# Editing a nanobody against ribosomal protein L7Ae

The target is L7Ae from Bacillota, a member of a family of small RNA-binding proteins. The site in question is a mostly helical surface bordered by loops, where leucines and a phenylalanine lie alongside positively charged arginine and lysine side chains.

Target sequence: MSSYLNLLGLAIRANKVSLGEETIVHDIRTKQATLVLIANDASSNTKKKLTDKCKSYGIPYKIVDSREEISQAIGKKNRVAVAIKDEGFTKKFLQLIND

Starting nanobody: QVQLVESGGGLVQPGGSLRLSCAASGFTFSDYNMNWVRQPPGKGLEWVSGITAGGDIQVYADSVEGRFTIIRDNDKKMVYLQMTSLKTEDTAVYYCAKDSPGKGGGRAAGLDHEGQGTQVTVSS

Computed backbone of the complex, before any changes:
Amino acid sequence: MSSYLNLLGLAIRANKVSLGEETIVHDIRTKQATLVLIANDASSNTKKKLTDKCKSYGIPYKIVDSREEISQAIGKKNRVAVAIKDEGFTKKFLQLIND
Amino acid sequence: QVQLVESGGGLVQPGGSLRLSCAASGFTFSDYNMNWVRQPPGKGLEWVSGITAGGDIQVYADSVEGRFTIIRDNDKKMVYLQMTSLKTEDTAVYYCAKDSPGKGGGRAAGLDHEGQGTQVTVSS
């Protein structure tokens, strides 16, 4: 299991994660999101919408593992994106994903 | 069967220190993230701290950061919570909880525990 997926499990327990496209877009627009992780198998439309929003509002994003791996890490089903809502978690995620 | 046994709670004055212990059995301890959660009197469960399966990353709720330290010992199958600078607001029953990516990770509103917990009371 990749270390960032373990960290994602902790982030969901800490209530520092937003789920659902509408909520994620809202949190990007209000700059409550500090990092957006997008599954590599998200649709082209979803990737474009989320990455365009992140770029517009200056929010970092990363294309990461599949929806299955992300969903299992957070104990949910069929989740193609998550938003992190904490600078401390975001710093740790970026360190793990860029390694 | 999974068992988590919390201990080390007690009555302390504000500013005091306690170290909580959690003994784990019935699962491959080193495969799971571990958490401390607490239930203040008359309130729901509140996440306190978490540590990754390998022990390389520790995270804390804002209310306890800088005062509490989570530690795990995978050889002894133990997780600890070192608490310092205790406040009356820290009064609660404390539980440890296992977690793992892909094995039943929860949501914040559905925090789970398996043991009976250990009571921490911070009072003048």

Residues are numbered sequentially along each chain, without an antibody numbering scheme. All structures and outcomes here are computed, and none has been checked by experiment.

In the starting model, the nanobody's Asn33, in the first binding loop (CDR1), hydrogen-bonds to the backbone of target Asn6. Binder Ile57 and Val59, around CDR2, cover target Leu10, Phe89, Lys92 and Leu96. The target's Arg13 meets the nanobody's framework Trp47 and, from CDR3, Asp99 and Leu111. Each candidate is made from the running best and compared with it.

## Candidate 1: G50S and G102K

In the G50S and G102K variant, predicted recognition of the target is far poorer. Binder Gly50 originally grazes target Leu10, and Gly102 shares a backbone hydrogen bond with target Gln72. Either spot may lack room for a side chain, but the variant yields no reliable model to inspect. The starting design stays.

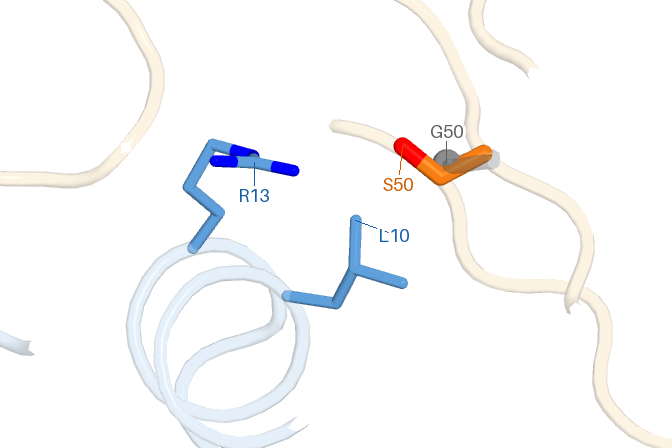
G50S near target Leu10 and Arg13, with the old side chain gray, the new one orange and target residues blue. The close-ups each come from a single predicted structure, whose polar contacts are dashed; a bond that most other predictions lack is treated as absent in the text.

## Candidate 2: A53P and G105S

With A53P and G105S, predicted affinity increases. Binder Ala53 has no lasting contact, whereas Pro53 rests against target Asn6, and its ring may also stiffen CDR2. Binder position 105 gives up a faint touch on target Gly75. Although the edits cannot be credited separately, both enter the running best.

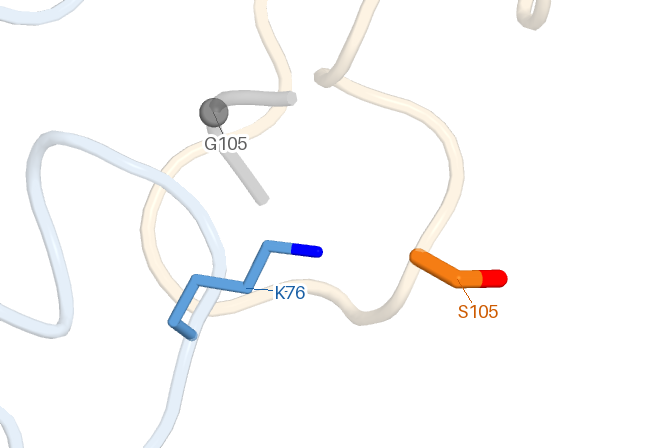
G105S near target Lys76, with the old binder laid onto the new pose.

## Candidate 3: N33L and R107G

The modelled interface after N33L and R107G is less stable. Binder Leu33 adds packing against target Gly9 but cannot make asparagine's hydrogen bond to target Asn6. Binder Gly107 gains backbone bonds with target Ile12 and Arg13, while binder Gly110 loses one to Arg13. The losses may outweigh the gains, and the pair is dropped.

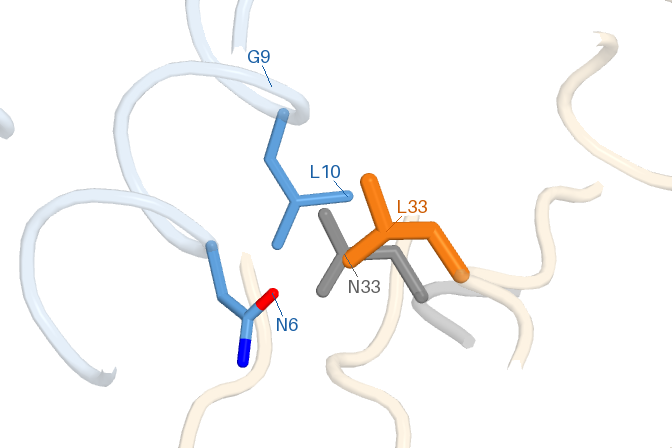
N33L beside target Asn6, Gly9 and Leu10.

## Candidate 4: N33V and S105G

The N33V and S105G variant is predicted to recognize the target far less well. Binder Val33 holds on to target Leu10 but loses Asn6, and the restored Gly105 only skims the target around Ala73. The nanobody shifts, gaining a salt bridge from its Asp56 to target Lys92 while its Pro53 leaves Asn6. Binder Asn33 may therefore help set the orientation. Neither edit is kept.

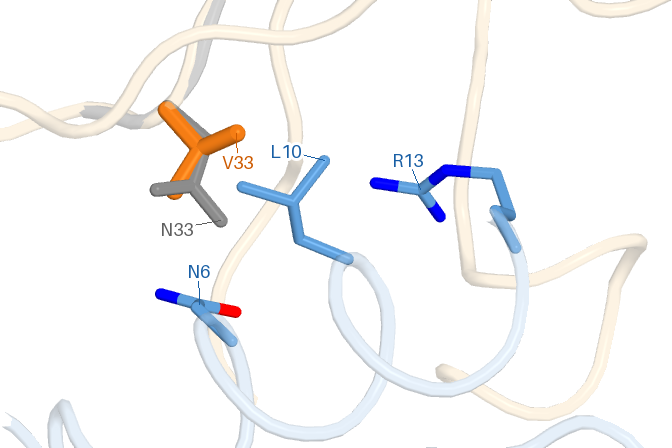
N33V with target Asn6, Leu10 and Arg13, the old binder overlaid on the new pose.

## Candidate 5: N33W and I51V

With N33W and I51V, affinity is expected to fall sharply, and no dependable bound structure emerges. Binder Ile51 hardly reaches target Leu10, while Asn33 fits against both that leucine and target Asn6. A bulky tryptophan plausibly crowds this space. The running best stands.

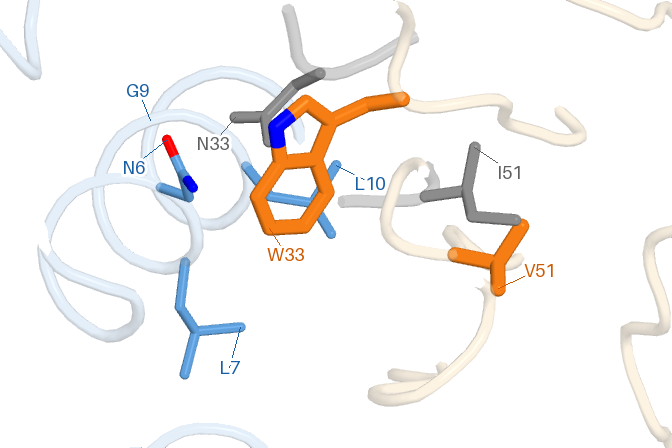
N33W and I51V near target Asn6, Leu7, Gly9 and Leu10.

## Candidate 6: G102A, G106N and R107G

After G102A, G106N and R107G, the computed interface is more stable. Two idle CDR3 positions now engage target Ile12: Asn106 packs against it, and Gly107 bonds to it backbone to backbone. Glycine probably lets the loop approach closely, and removing arginine may ease repulsion from this basic surface. Binder Ala102 just brushes target Gly75. All three edits carry forward.

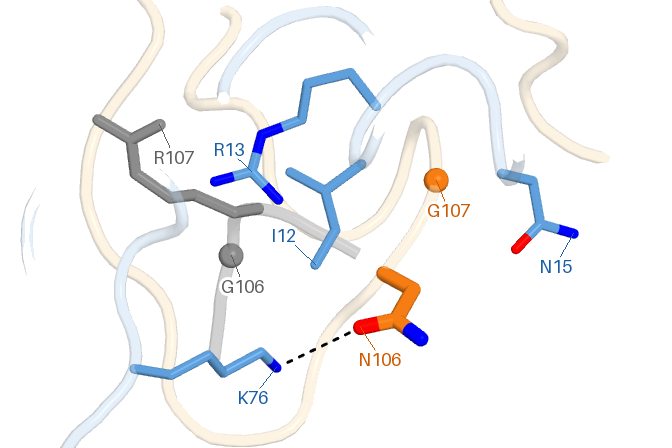
R107G and G106N with target Ile12, Arg13, Asn15 and Lys76, the old binder overlaid on the new pose.

## Candidate 7: P101A, G104T and G107E

In the P101A, G104T and G107E variant, predicted recognition is poorer. Binder Glu107 loses the backbone bond to target Ile12, and binder Thr104 finds no partner. Binder Ala101 settles on target Ala73, and the shifted nanobody gains hydrogen bonds to target Ser2, apparently without making up the loss. The edits are discarded.

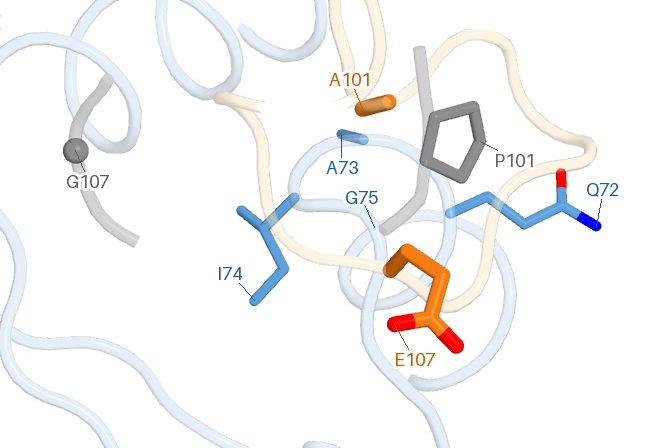
P101A and G107E with target Gln72 through Gly75, the old binder overlaid on the new pose.

## Candidate 8: S100N and A108V

With S100N and A108V, computed affinity rises. Both binder positions only graze target Arg13, before and after, so their contacts do not explain the gain. An effect on the shape of CDR3 is possible. This becomes the running best.

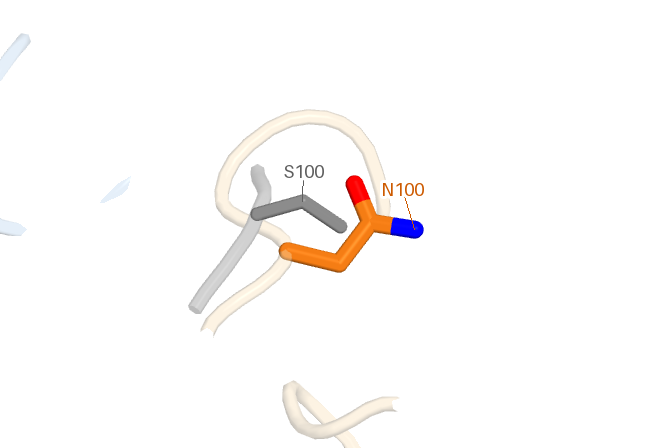
S100N, with no target residue close enough to draw.

## Candidate 9: G50R, D99G and V108G

The interface after G50R, D99G and V108G is predicted to be far less stable, with no trustworthy placement of the nanobody. The edits remove binder Asp99's salt bridge to target Arg13 and introduce a large, positive side chain beside target Leu10. Either could be costly, as could a floppier CDR3. None is retained.

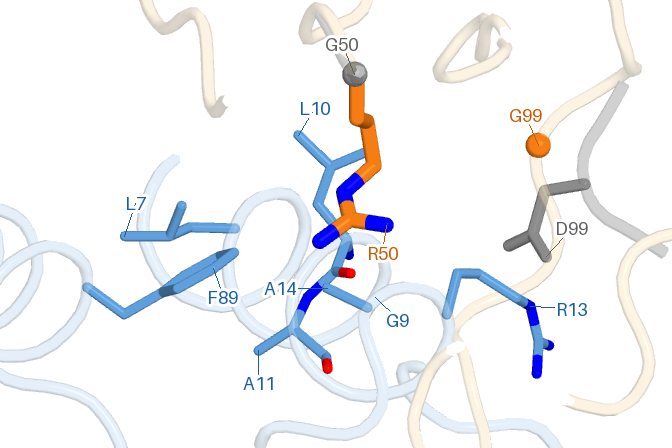
G50R and D99G near target Leu10, Arg13 and Phe89, with the variant laid onto the earlier pose.

## Candidate 10: G107S and G110Q

In the G107S and G110Q variant, modelled recognition is much poorer. Binder Gly107 in the running best bonds through its backbone to target Ile12 and Asn15, and Ser107 does neither. Binder Gln110 gains hydrogen bonds to target Arg13 and the Ile74 backbone, but these do not seem to compensate. Both edits are dropped.

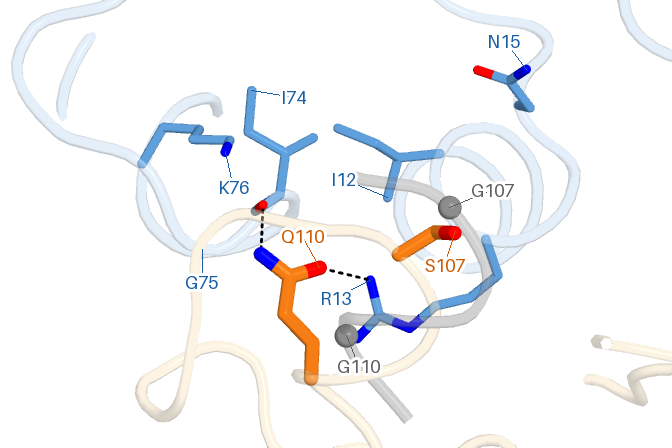
G107S and G110Q among target Ile12, Arg13, Asn15 and Ile74.

## Candidate 11: G107L and L111F

With G107L and L111F, predicted affinity drops steeply. Binder Phe111 lies against target Arg13 just as leucine does. Binder Leu107, however, loses glycine's backbone bonds, and binder Gly104 and Asn106 let go of target Lys76, suggesting a disturbance that spreads along the loop. The running best is unchanged.

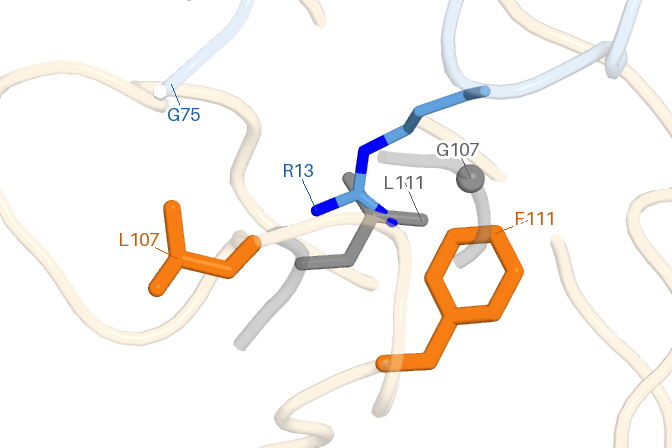
G107L and L111F with target Arg13 and Gly75, the old binder overlaid on the new pose.

## Candidate 12: N106G and G107R

After N106G and G107R, which restore two starting residues, the modelled interface is much less stable. Binder Gly106 has no side chain to hydrogen-bond with target Lys76. Binder Arg107 forfeits the backbone bonds and brings a positive charge near target Arg13, probably an unfavorable pairing. The reversions are set aside.

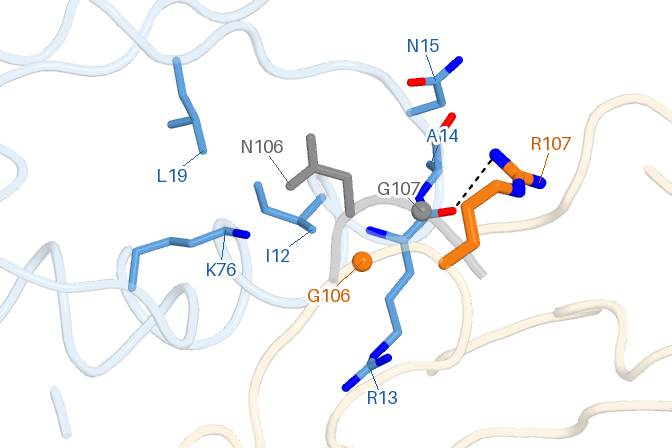
G107R and N106G near target Ile12, Arg13, Asn15 and Lys76.

## Candidate 13: I51V, D99E and L111W

The I51V, D99E and L111W variant is expected to recognize the target far less well. Binder Glu99 keeps the salt bridge to target Arg13, Trp111 still leans on that arginine, and Val51 remains marginal. Elsewhere, new polar contacts appear while binder Gly104 and Ser105 lose their backbone bonds to the target. The larger side chains may displace CDR3. Nothing carries forward.

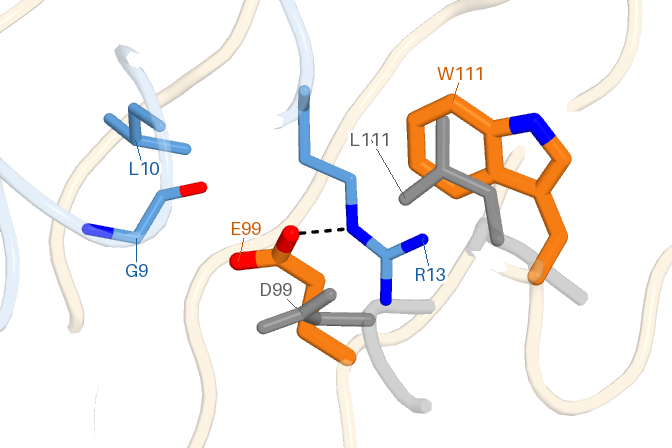
D99E and L111W beside target Gly9, Leu10 and Arg13.

## Candidate 14: I57Y, V59L and G107H

With I57Y, V59L and G107H, computed affinity decreases greatly. Binder Tyr57 picks up target Lys92 as binder Leu59 releases it. Binder His107 bonds to the backbone of target Arg13, but glycine's bonds disappear, along with the loop's hydrogen bonds to target Lys76. These losses may matter more than the exchanged packing. The edits are left behind.

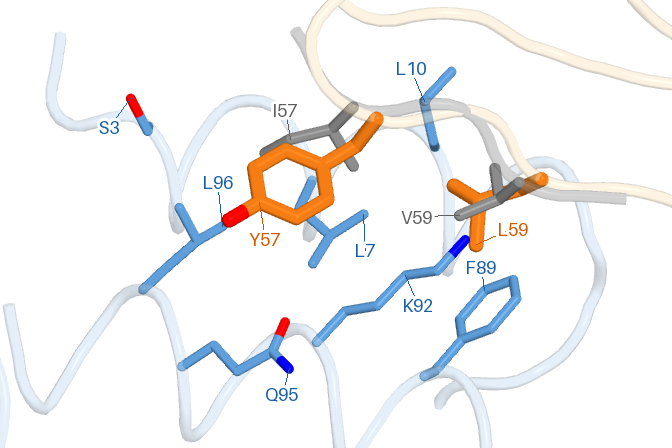
V59L and I57Y against target Leu10, Phe89, Lys92 and Leu96.

## Candidate 15: I51V, G104L and G110N

The predicted interface after I51V, G104L and G110N is far less stable. Binder Leu104 trades a backbone hydrogen bond to target Lys76 for packing on Gly75, while the other edited positions stay peripheral. Binder Gly107, though unedited, loses its bond to target Ile12, so that bond appears to depend on the surrounding loop. The running best holds.

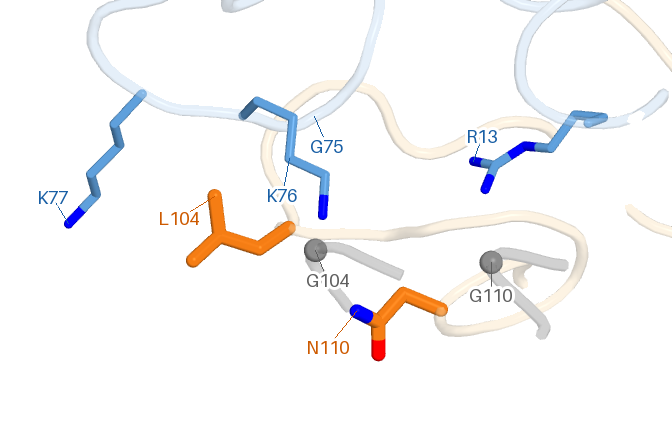
G104L and G110N near target Arg13, Gly75, Lys76 and Lys77.

## Candidate 16: N106G and V108A

In the N106G and V108A variant, computed recognition is much poorer. Binder Asn106's hydrogen bond to target Lys76 is gone, and binder Gly107 again loses its bond to target Ile12. The glycine's two neighbors may help position it, even though Val108 scarcely meets the target. Both reversions are dropped.

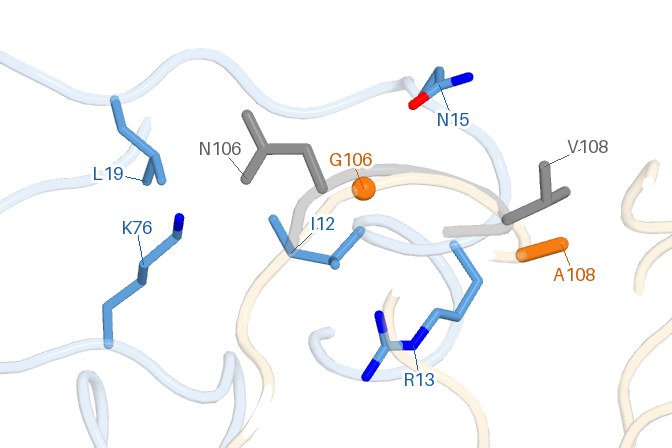
N106G and V108A with target Ile12, Arg13, Asn15, Leu19 and Lys76.

## Candidate 17: P53S and I57W

With P53S and I57W, affinity is predicted to decrease. Binder Ser53 hydrogen-bonds to target Asn6, and binder Trp57 spreads beyond target Leu96 to Lys92 and Gln95. These richer contacts do not account for the decline, though losing proline's rigidity might. Neither edit is kept.

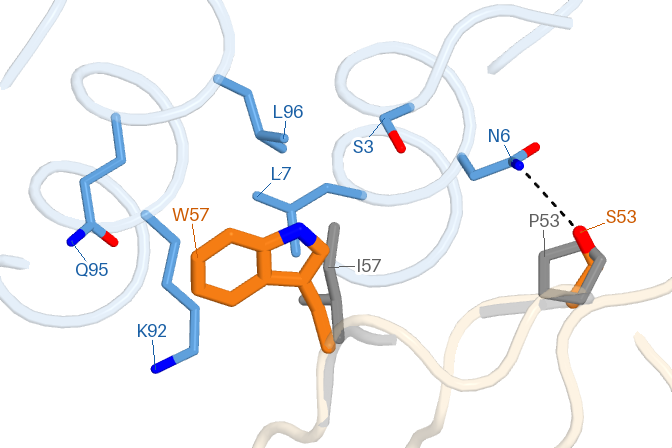
I57W and P53S near target Asn6, Lys92, Gln95 and Leu96.

## Candidate 18: G107A and V108I

After G107A and V108I, the modelled interface is far less stable. Binder Ala107 rests on target Arg13 instead of bonding to Ile12 and Asn15, and binder Ile108 makes no lasting contact. The loop's hydrogen bonds reshuffle, with its Ser105 taking over target Lys76. Even one extra carbon at each position seems too much, and the pair is discarded.

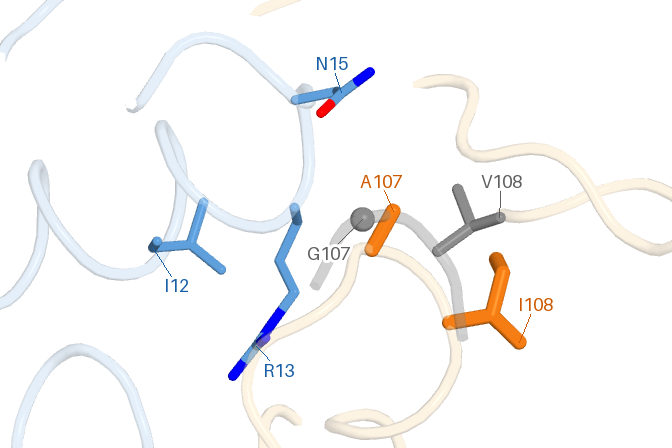
G107A and V108I beside target Ile12, Arg13 and Asn15.

## Candidate 19: G110T and L111Y

In the G110T and L111Y variant, predicted recognition is far poorer. Binder Tyr111 adds a hydrogen bond to the backbone of target Arg13, while binder Thr110 has no steady partner. Meanwhile, binder Gly104, Ser105 and Gly107 lose backbone bonds to the target, suggesting that changes near the base of CDR3 unsettle its middle. The edits are not adopted.

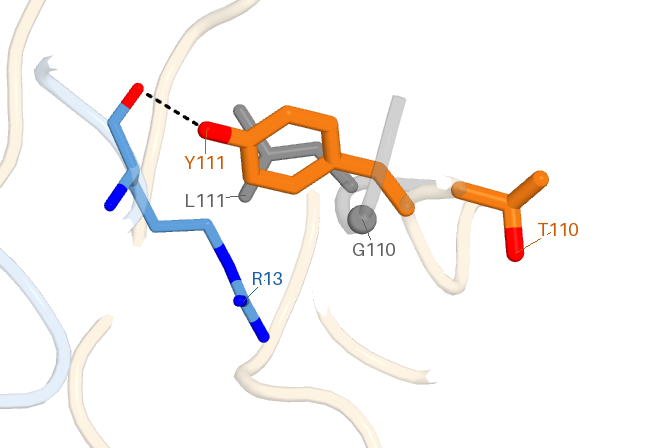
L111Y and G110T beside target Arg13.

## The resulting design

Candidate 8 is the best overall, with a predicted interface far better than the starting one. It carries A53P, S100N, G102A, G105S, G106N, R107G and A108V.

Final nanobody: QVQLVESGGGLVQPGGSLRLSCAASGFTFSDYNMNWVRQPPGKGLEWVSGITPGGDIQVYADSVEGRFTIIRDNDKKMVYLQMTSLKTEDTAVYYCAKDNPAKGSNGVAGLDHEGQGTQVTVSS

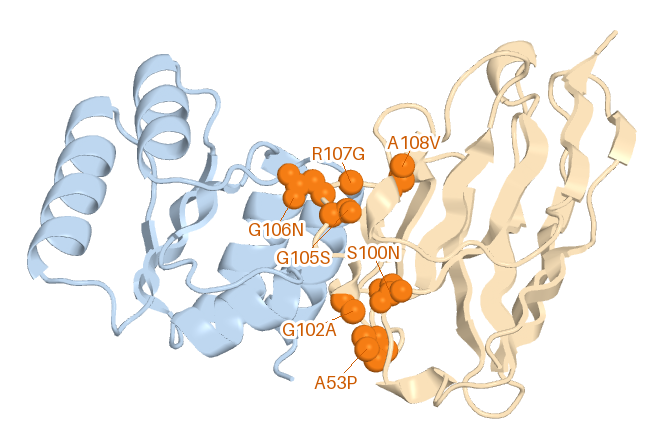
The whole final complex, with the target pale blue, the binder pale orange and side chains that differ from the start as orange spheres.

## What this target wants from a binder

Because every candidate combines edits, preferences at single positions are inferences. Against the target's Asn6 and Leu10, the predictions favor a compact hydrogen-bonding side chain at binder position 33, namely asparagine, with the binder's Thr52 and Pro53 also resting on Asn6. Modest aliphatic residues, binder Ile57 and Val59, suit the patch around target Phe89 and Leu96. Target Arg13 is best met by a short acid, binder Asp99, with nonpolar packing from binder Trp47 and Leu111.

The predictions also favor a CDR3 that brings its backbone close to the target. Binder Gly107 bonds to target Ile12 and Asn15, binder Ser105 to target Arg13, and binder Gly104 to target Lys76, which the polar side chain of binder Asn106 also engages.

They argue against side chains at the binder's Gly50, Gly104, Gly107 and Gly110, hydrophobic replacements for its Asn33, and aromatic rings at its positions 57 and 111. On this surface, the models favor preserving the loop's hydrogen-bond network over adding contacts with larger side chains.